Scientist: The target is small, acid-soluble spore protein I from Bacillales, and the site is a largely helical surface with both charged and nonpolar side chains. The binder is an antibody Fv, with its heavy chain (HC) and light chain (LC) each numbered sequentially.

Target sequence: MDLNLRHAIMQNVANNTKEQLEDTIEDAIQRGEEKYLPGLGVLFEAIWNHASEQQKDEMLATLEQAVKQQA

Starting binder: VH: QVQLVQSGAEVKKPGASVKVSCKASGYDITSYYLNWMRQAPGQGLEWMGWILQLRGRIKYADKFQGRVTFTLDTSISTAYMELSRLRSDDTAVYYCARGPGSPKQAGDYWGQGTLVTVSS VL: DVVMTQSPLSLPVTLGQPASISCRSSQSVLDLIGDTILHWYLQKPGQSPQLLIYKVSNRASGVPDRFSGSGSGTDFTLKISRVEAEDVGVYYCMQSQYYPYTFGQGTKLEIK

The two are predicted to dock like this:
């Protein structure tokens, strides 16, 4: 049962500085293990929910290019 | 099998620089974190930083920032640690170590160590 | 910096008897998903360190099952169920979650 996954992930990184958040994201990506994917998802959700419309546009443009390269 | 072989012992004067090599075999040196540690005589271990060539990232411990440089020559699978402006308290055995398949570990395979002695 | 504090610093043990080494971190060392990034190393006399236990309780390849690790929060323990002559050396705990990565002071295990 994971009623508090969002809170648990955010709490685990609550004291991260910007530099530590970069390292946390890079570490989770580099591990390549599926169990880290929900954690990355929570971090992306946090970014999205606090982003401006301009920031969202930039993120979407980047994501669109990444998806096209996967095709 | 994974193996890390380091360069031989060195004696340096204060103010000089030293460059320690670490040759990797049995794995792709560019794809794993490579950590550098040191151990002063009769003392414990100290982490100096890491390099990850695949993503072009380097981290130096703040204590060594400005004096240490990590480089990697992929053509000969060899990493280098250069420490400048040496002081007597830099006398130590220097180790390279591969991070295990997880990027934030100090190492599962270690080189044999390189003694650097700084004396006048 | 995360300070890693080991006790005891010197551990004389009779062959065949159990040994226990304590490590305390000055703060928790959790990764993104809550795994504790705390490891144990053994440095045998004249050798480079070797990994014994990673992430609190996972034995590294080739490490005998008489070695076990446990703990949570900031308190961790390495246990050797029956000490053998080849176990002599200095044991270090180490965290690699926060920069700089830090080691405990070491625990020298000797046969008395």
């Amino acid at each position: 049962m994971d009623l508090n996954l969002r809170h648990a992930i955010m709490q685990n990184v609550a004291n991260n500085t910007k530099e530590q958040l970069e390292d946390t994201i890079e570490d989770a990506i580099q591990r390549g293990e599926e169990k880290y994917l929900p954690g990355l998802g929570v971090l992306f959700e946090a970014i999205w929910n606090h982003a401006s419309e301009q920031q969202k546009d930039e993120m979407l443009a980047t994501l669109e290019q990444a998806v096209k390269q996967q095709a | 099998q994974v193996q890390l072989v380091q360069s031989g012992a060195e004696v340096k004067k204060p103010g000089a620089s030293v460059k320690v090599s670490c040759k990797a075999s049995g794995y792709d040196i560019t794809s794993y974190y490579l950590n550098w540690m040191r151990q002063a005589p009769g003392q414990g271990l100290e982490w100096m930083g890491w390099i990850l060539q695949l993503r072009g990232r380097i981290k130096y411990a703040d204590k060594f920032q400005g004096r240490v440089t990590f480089t990697l020559d992929t053509s000969i699978s060899t990493a280098y640690m250069e420490l400048s402006r040496l002081r007597s308290d830099d006398t130590a055995v220097y180790y390279c170590a591969r991070g295990p398949g997880s990027p934030k570990q100090a190492g599962d395979y270690w080189g044999q160590g390189t003694l650097v002695t700084v004396s006048s | 910096d995360v300070v890693m504090t080991q006790s005891p610093l010197s551990l004389p043990v009779t062959l065949g008897q159990p040994a226990s080494i304590s490590c305390r971190s000055s703060q928790s060392v959790l990764d993104l998903i809550g795994d504790t990034i705390l490891h144990w190393y053994l440095q045998k006399p004249g050798q480079s360190p070797q990994l014994l236990i990673y992430k609190v309780s996972n034995r590294a390849s080739g490490v005998p099952d008489r070695f076990s690790g446990s703990g949570s929060g900031t308190d961790f323990t390495l246990k050797i169920s029956r000490v053998e002559a080849e176990d002599v050396g200095v044991y270090y705990c180490m965290q690699s979650q926060y920069y700089p990565y830090t080691f405990g002071q070491g625990t020298k295990l000797e046969i008395k």

Colleague: All the structures and outcomes here are computed predictions, untested by experiment. At the start, LC Leu32 rests against target Thr24, Gly39 and Leu43, while HC Arg55 and Arg57 pair with target Glu26 and Asp23. Each round is compared with the parent sequence, the best design so far.

Scientist: How does LC Tyr98 to Arg change binding?

Colleague: It is predicted to erode binding. The tyrosine, in CDR-L3, lies against target Gln20. The variant has no reliable pose, so what arginine does there is unclear.

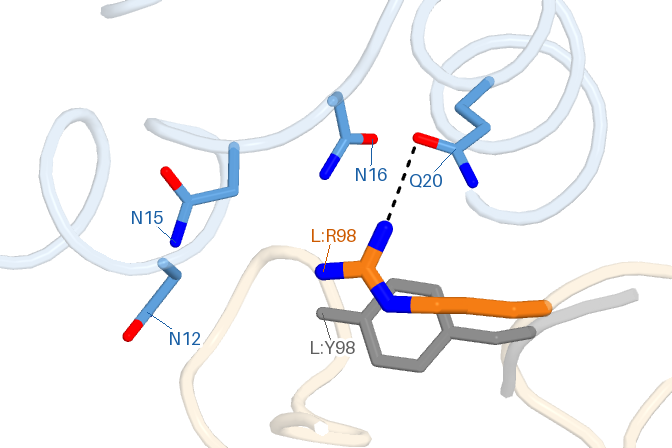
LC Tyr98 to Arg, with the old side chain gray, the new one orange, and target residues including Asn16 and Gln20 blue. Only one of the repeated predictions is pictured each time, with dashes for its possible hydrogen bonds; the text counts only contacts that most of the models share.

Scientist: Is LC Ile33 to Phe with LC Tyr99 to Arg predicted to be the better binder?

Colleague: No, predicted comparable, so the parent stays. In CDR-L1, Phe33 keeps target Tyr36 but trades Lys35 for Ile9 and Gly39. In CDR-L3, Arg99 retains the packing on target Asp23, adding a salt bridge to it and a hydrogen bond to the Glu19 backbone. LC Asp31 loses target Tyr36, so gains and losses may cancel.

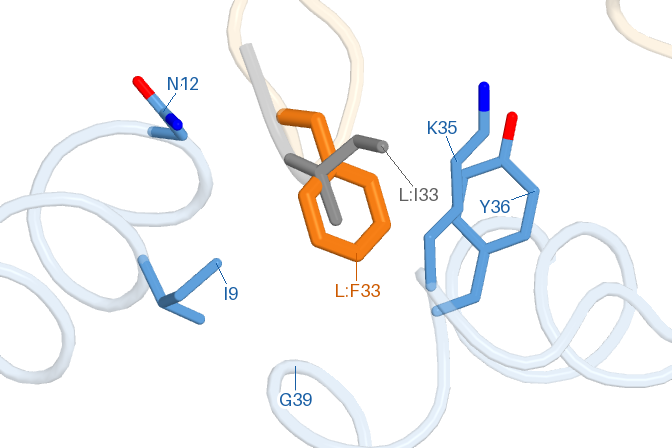
LC Ile33 to Phe, with target Ile9, Lys35, Tyr36 and Gly39.

Scientist: If built, would LC Leu32 to Ser with LC Ile33 to Glu beat the parent?

Colleague: Probably not; it is expected to fall short. No dependable pose emerges. Both nonpolar side chains become polar, which plausibly costs their packing around target Leu43 and Tyr36, but the pair cannot assign blame.

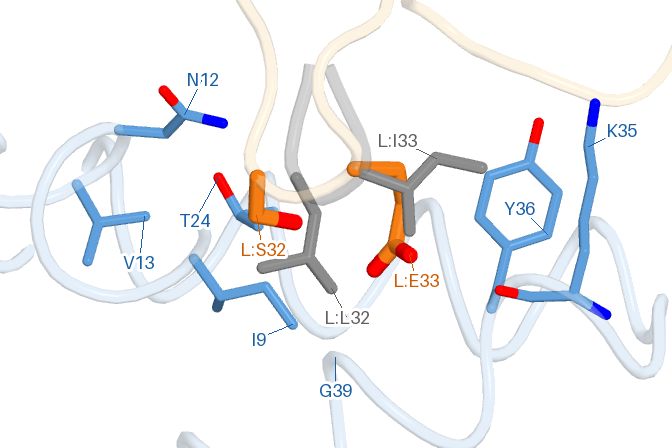
LC Leu32 to Ser and Ile33 to Glu, with target Thr24, Lys35 and Tyr36.

Scientist: Is binding preserved, improved or reduced with LC Leu32 to Ser alone?

Colleague: Reduced, in the prediction. The pose is uncertain, but serine is probably too small and polar to replace leucine against target Thr24, Gly39 and Leu43.

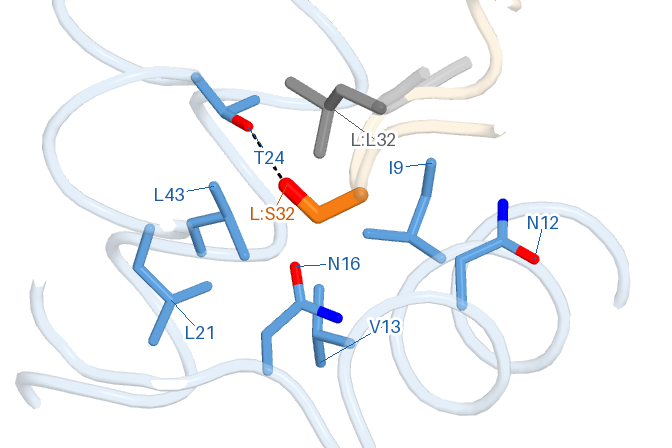
LC Leu32 to Ser, with target Asn12, Thr24 and Leu43.

Scientist: What does LC Asp31 to Tyr do?

Colleague: It weakens predicted binding. This CDR-L1 aspartate sits near the like-charged target Asp27, but forms a salt bridge with Arg31 and a hydrogen bond with Tyr36. Those may outweigh the repulsion, though the variant cannot be placed with confidence.

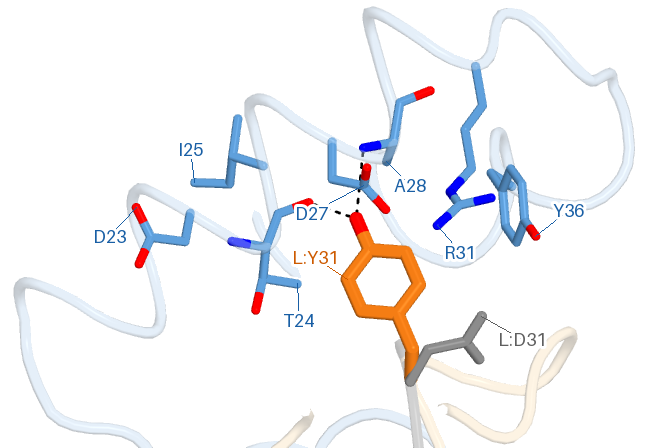
LC Asp31 to Tyr, with target Asp27, Arg31 and Tyr36.

Scientist: Does LC Leu32 to Tyr make a better binder?

Colleague: No, predicted comparable, and leucine stays. Tyrosine keeps leucine's contacts, reaches target Ile9, Ala28 and Tyr36, and hydrogen bonds to the Tyr36 backbone, while LC Asp31 stops packing against that residue. Extra contacts need not bring an advantage.

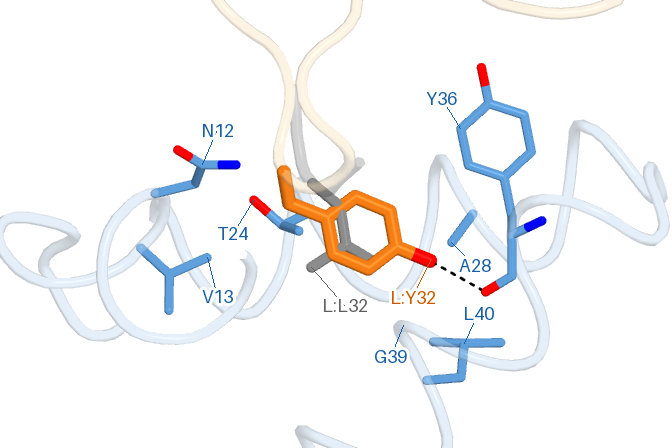
LC Leu32 to Tyr, with target Thr24, Ala28 and Tyr36.

Scientist: Would LC Gly34 to His outperform the parent?

Colleague: Probably not; it is predicted to do worse. This CDR-L1 glycine only grazes target Asn12, and the variant has no trustworthy pose. The loop may need glycine's small size or backbone freedom.

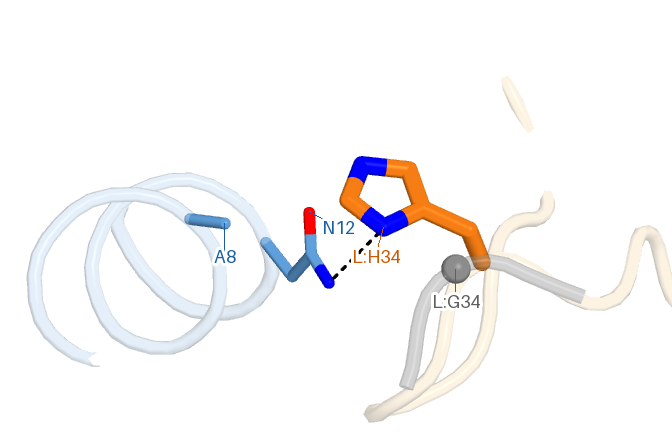
LC Gly34 to His, with target Ala8 and Asn12.

Scientist: Is binding preserved, improved or reduced after HC Gly101 to Ile?

Colleague: Improved, as modelled, so Ile101 enters the parent sequence. The CDR-H3 glycine has no lasting target contact, whereas isoleucine leans on target Gln30, probably burying more surface.

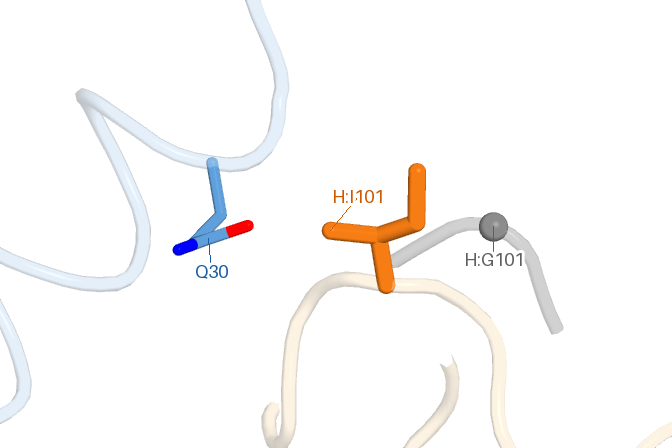
HC Gly101 to Ile beside target Gln30, with the old binder laid onto the new pose.

Scientist: How does LC Gly34 to Pro affect binding?

Colleague: It is predicted to erode binding severely. No clear pose shows what becomes of the light touch on target Asn12. Proline restricts the backbone, so this and the histidine result suggest a loop shape that depends on glycine.

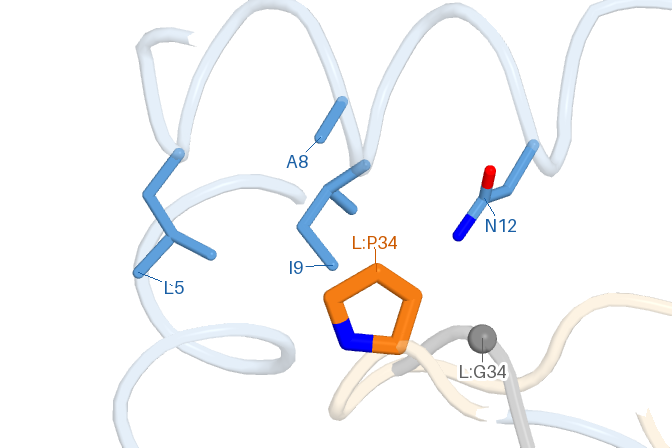
LC Gly34 to Pro, with target Ala8, Ile9 and Asn12.

Scientist: Is the HC Arg55 to Tyr variant the better binder?

Colleague: No, predicted worse. This CDR-H2 arginine pairs with target Glu26 and lies along Gln30, while tyrosine merely brushes Gln30. Salt bridges from HC Arg57 and LC Asp35 also vanish, and the losses probably outweigh a new hydrogen bond from LC Tyr98 to target Asn16.

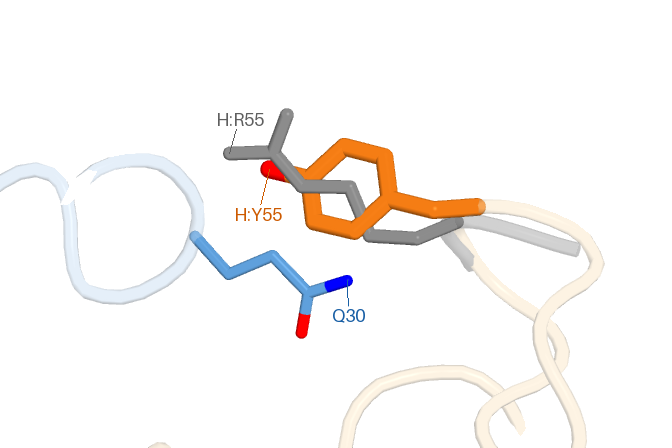
HC Arg55 to Tyr beside target Gln30, with the old binder overlaid on the new pose.

Scientist: If built, would LC Tyr99 to His beat the parent?

Colleague: Most likely, yes, by a large predicted margin, and His99 is carried forward. Both rings touch and hydrogen bond to target Asp23, so the direct contacts don't explain it. The smaller ring may let other residues settle: HC Lys59 gains a salt bridge to target Asp23, HC Ser31 a backbone hydrogen bond with Gln30, and LC Leu32 contact with Leu40.

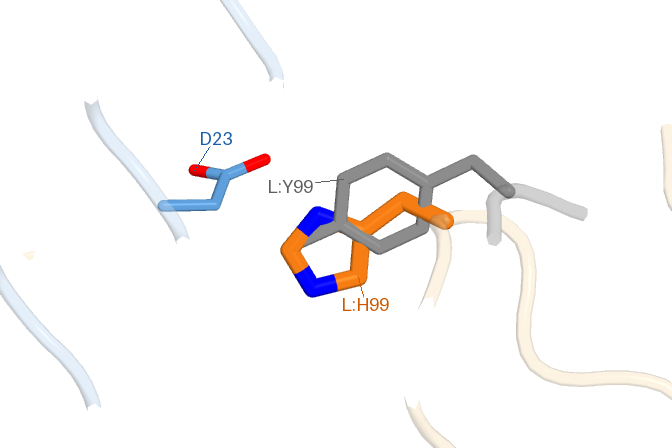
LC Tyr99 to His, with target Asp23.

Scientist: Does binding hold, rise or fall with LC Ile33 to Met?

Colleague: It is predicted to fall. Methionine keeps target Tyr36 but exchanges Lys35 for Ile9. Although LC Asp31 and Gln97 gain polar contacts, HC Arg55 and Arg57 lose their salt bridges to target Glu26 and Asp23. The flexible side chain may subtly alter the overall fit.

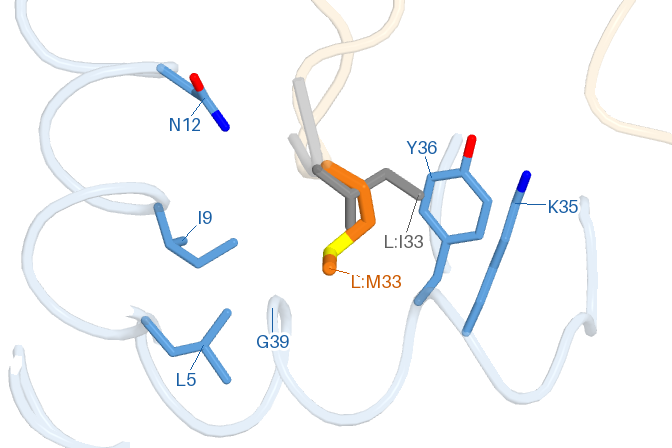
LC Ile33 to Met, with target Ile9, Lys35 and Tyr36.

Scientist: What happens with LC Leu32 to Phe plus LC Tyr98 to Arg?

Colleague: Predicted binding drops sharply. Phe32 gains target Ala28 and Tyr36 but loses Ile9, and LC Asp31 loses its hydrogen bond and packing with Tyr36. Arg98 hardly reaches target Gln20, where tyrosine rests. Either mutation could contribute.

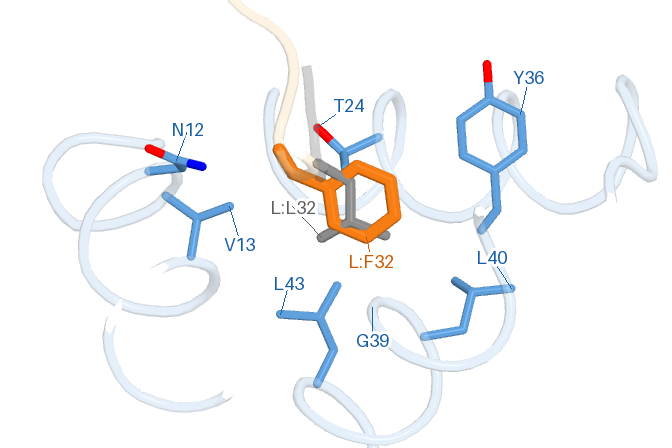
LC Leu32 to Phe, with target Thr24, Tyr36, Leu40 and Leu43.

Scientist: Is HC Lys59 to His predicted to bind better?

Colleague: No, predicted worse. This CDR-H2 lysine forms a salt bridge with target Asp23, while histidine, shorter and mostly neutral, just skims Glu19. LC His99 also loses its packing on Asp23, suggesting that lysine's reach and charge support this patch.

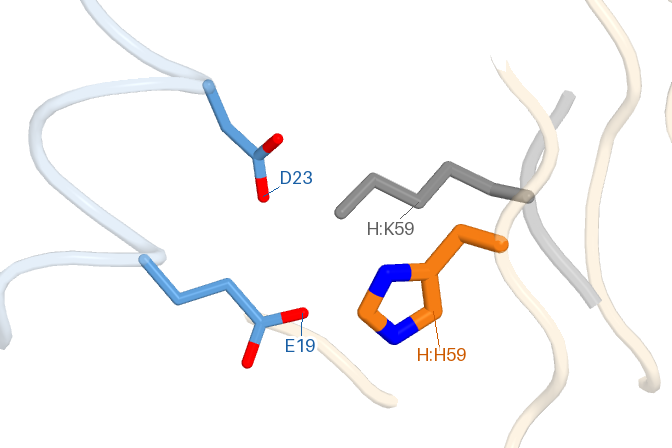
HC Lys59 to His, with target Glu19 and Asp23.

Scientist: Would HC Pro103 to Leu with LC Leu32 to Phe beat the parent?

Colleague: Probably not; it is expected to fall far short. In CDR-H3, proline sits against target Gln30 and Arg31, while Leu103 finds no stable partner. Phe32 adds target Ala28 and Tyr36 but loses Leu40, and LC Asp31 again loses its hold on Tyr36.

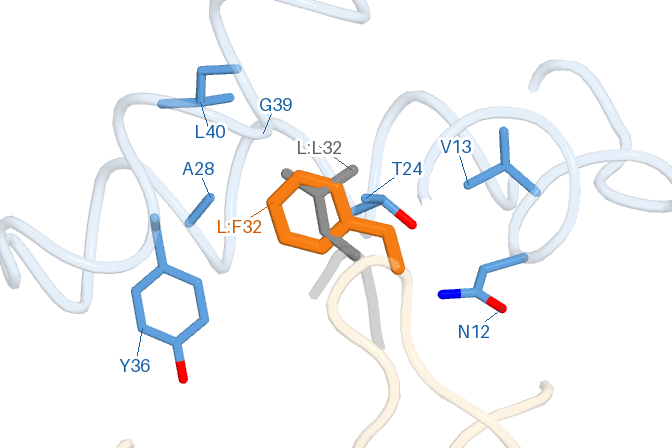
LC Leu32 to Phe, with target Ala28, Tyr36 and Leu40.

Scientist: Is binding preserved, improved or reduced with HC Pro103 to Leu alone?

Colleague: Preserved, in the prediction, and the parent stays. Proline's contacts go, but the pose shifts, and HC Arg57 and Lys104 gain possibly compensating salt bridges to target Glu26 and Asp27. That implicates LC Phe32, alone or in combination, in the previous round. Bulk alone seems an unlikely cause, since tyrosine is tolerated there in an earlier parent. Tyrosine, however, spares the hydrogen bond between LC Asp31 and target Tyr36.

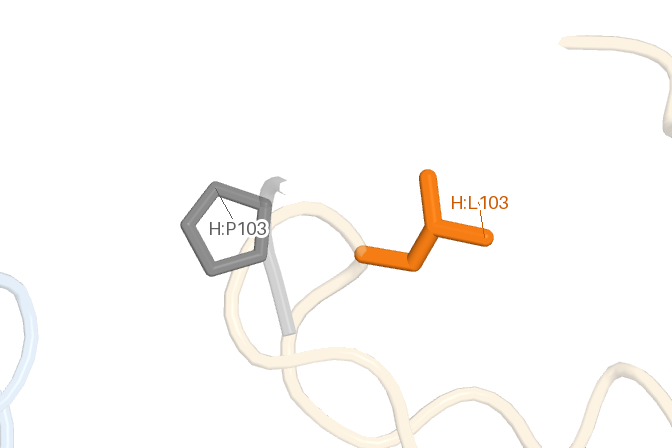
HC Pro103 to Leu, with the old binder laid onto the new pose and no target residue near enough to draw.

Scientist: How does HC Pro103 to Asn with LC Ile33 to Leu change binding?

Colleague: It leaves predicted binding about as is, and neither is kept. Leu33 covers target Lys35 and Tyr36 as isoleucine does. Asn103 gives up proline's contacts, and HC Ser31, Tyr33 and Leu52 leave target Gln30. New contacts from HC Arg55 to Gln30 and HC Arg57 to Glu26 may compensate.

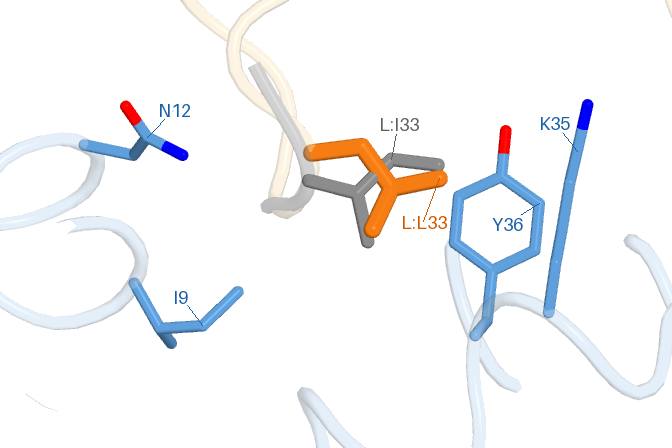
LC Ile33 to Leu, with target Lys35 and Tyr36.

Scientist: Is LC Asp35 to Asn with LC Tyr98 to Phe the better binder?

Colleague: Yes, predicted better, and both are kept. In CDR-L1, Asn35 swaps a salt bridge with target Lys35 for a hydrogen bond to Tyr36. Phe98 keeps a ring against target Gln20 and adds Asn16. LC Gln27 and Leu30 gain contacts, while HC Arg57 leaves target Asp23 to replace HC Arg55 at Glu26. Neither mutation can take sole credit.

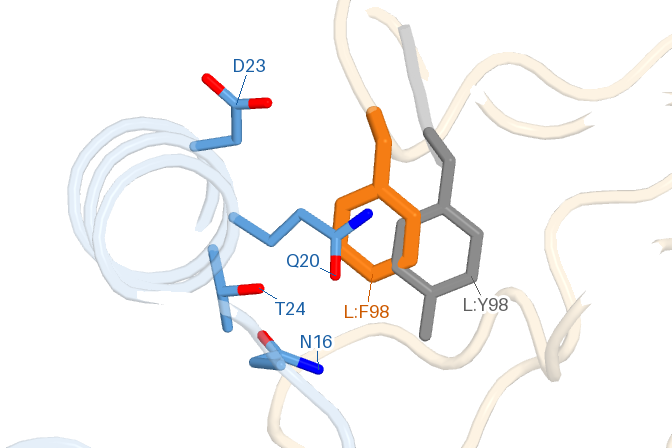
LC Tyr98 to Phe, with target Asn16 and Gln20.

Scientist: Which design ranks highest overall?

Colleague: The one with HC Ile101 and LC Asn35, Phe98 and His99. It is predicted to bind far better than the start, with a confidently modelled interface.

Its sequence: VH: QVQLVQSGAEVKKPGASVKVSCKASGYDITSYYLNWMRQAPGQGLEWMGWILQLRGRIKYADKFQGRVTFTLDTSISTAYMELSRLRSDDTAVYYCARGPISPKQAGDYWGQGTLVTVSS VL: DVVMTQSPLSLPVTLGQPASISCRSSQSVLDLIGNTILHWYLQKPGQSPQLLIYKVSNRASGVPDRFSGSGSGTDFTLKISRVEAEDVGVYYCMQSQFHPYTFGQGTKLEIK

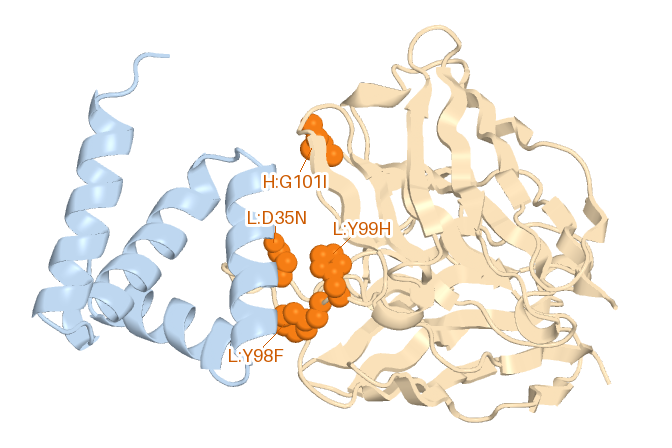
The final complex, with the target pale blue, the binder pale orange, and side chains that differ from the start as orange spheres.

Scientist: What does this target want from a binder?

Colleague: The predictions favor leucine at LC 32, against the patch around target Ile9, Leu40 and Leu43, and a nonpolar residue such as isoleucine at LC 33, against Tyr36. Beside them, they favor LC Asp31, bonded to target Arg31 and Tyr36, and glycine at LC 34.

Around the acidic target Asp23 and Glu26, they prefer LC His99 and long, positive side chains in CDR-H2. HC Ile101 suits the region by target Gln30, and a ring at LC 98 suits Gln20, with Phe98 supported only alongside LC Asn35. HC 103 appears tolerant.

They disfavor serine and probably phenylalanine at LC 32, methionine at LC 33, arginine at LC 98, replacing LC Gly34, and removing the charge of LC Asp31, HC Arg55 or HC Lys59.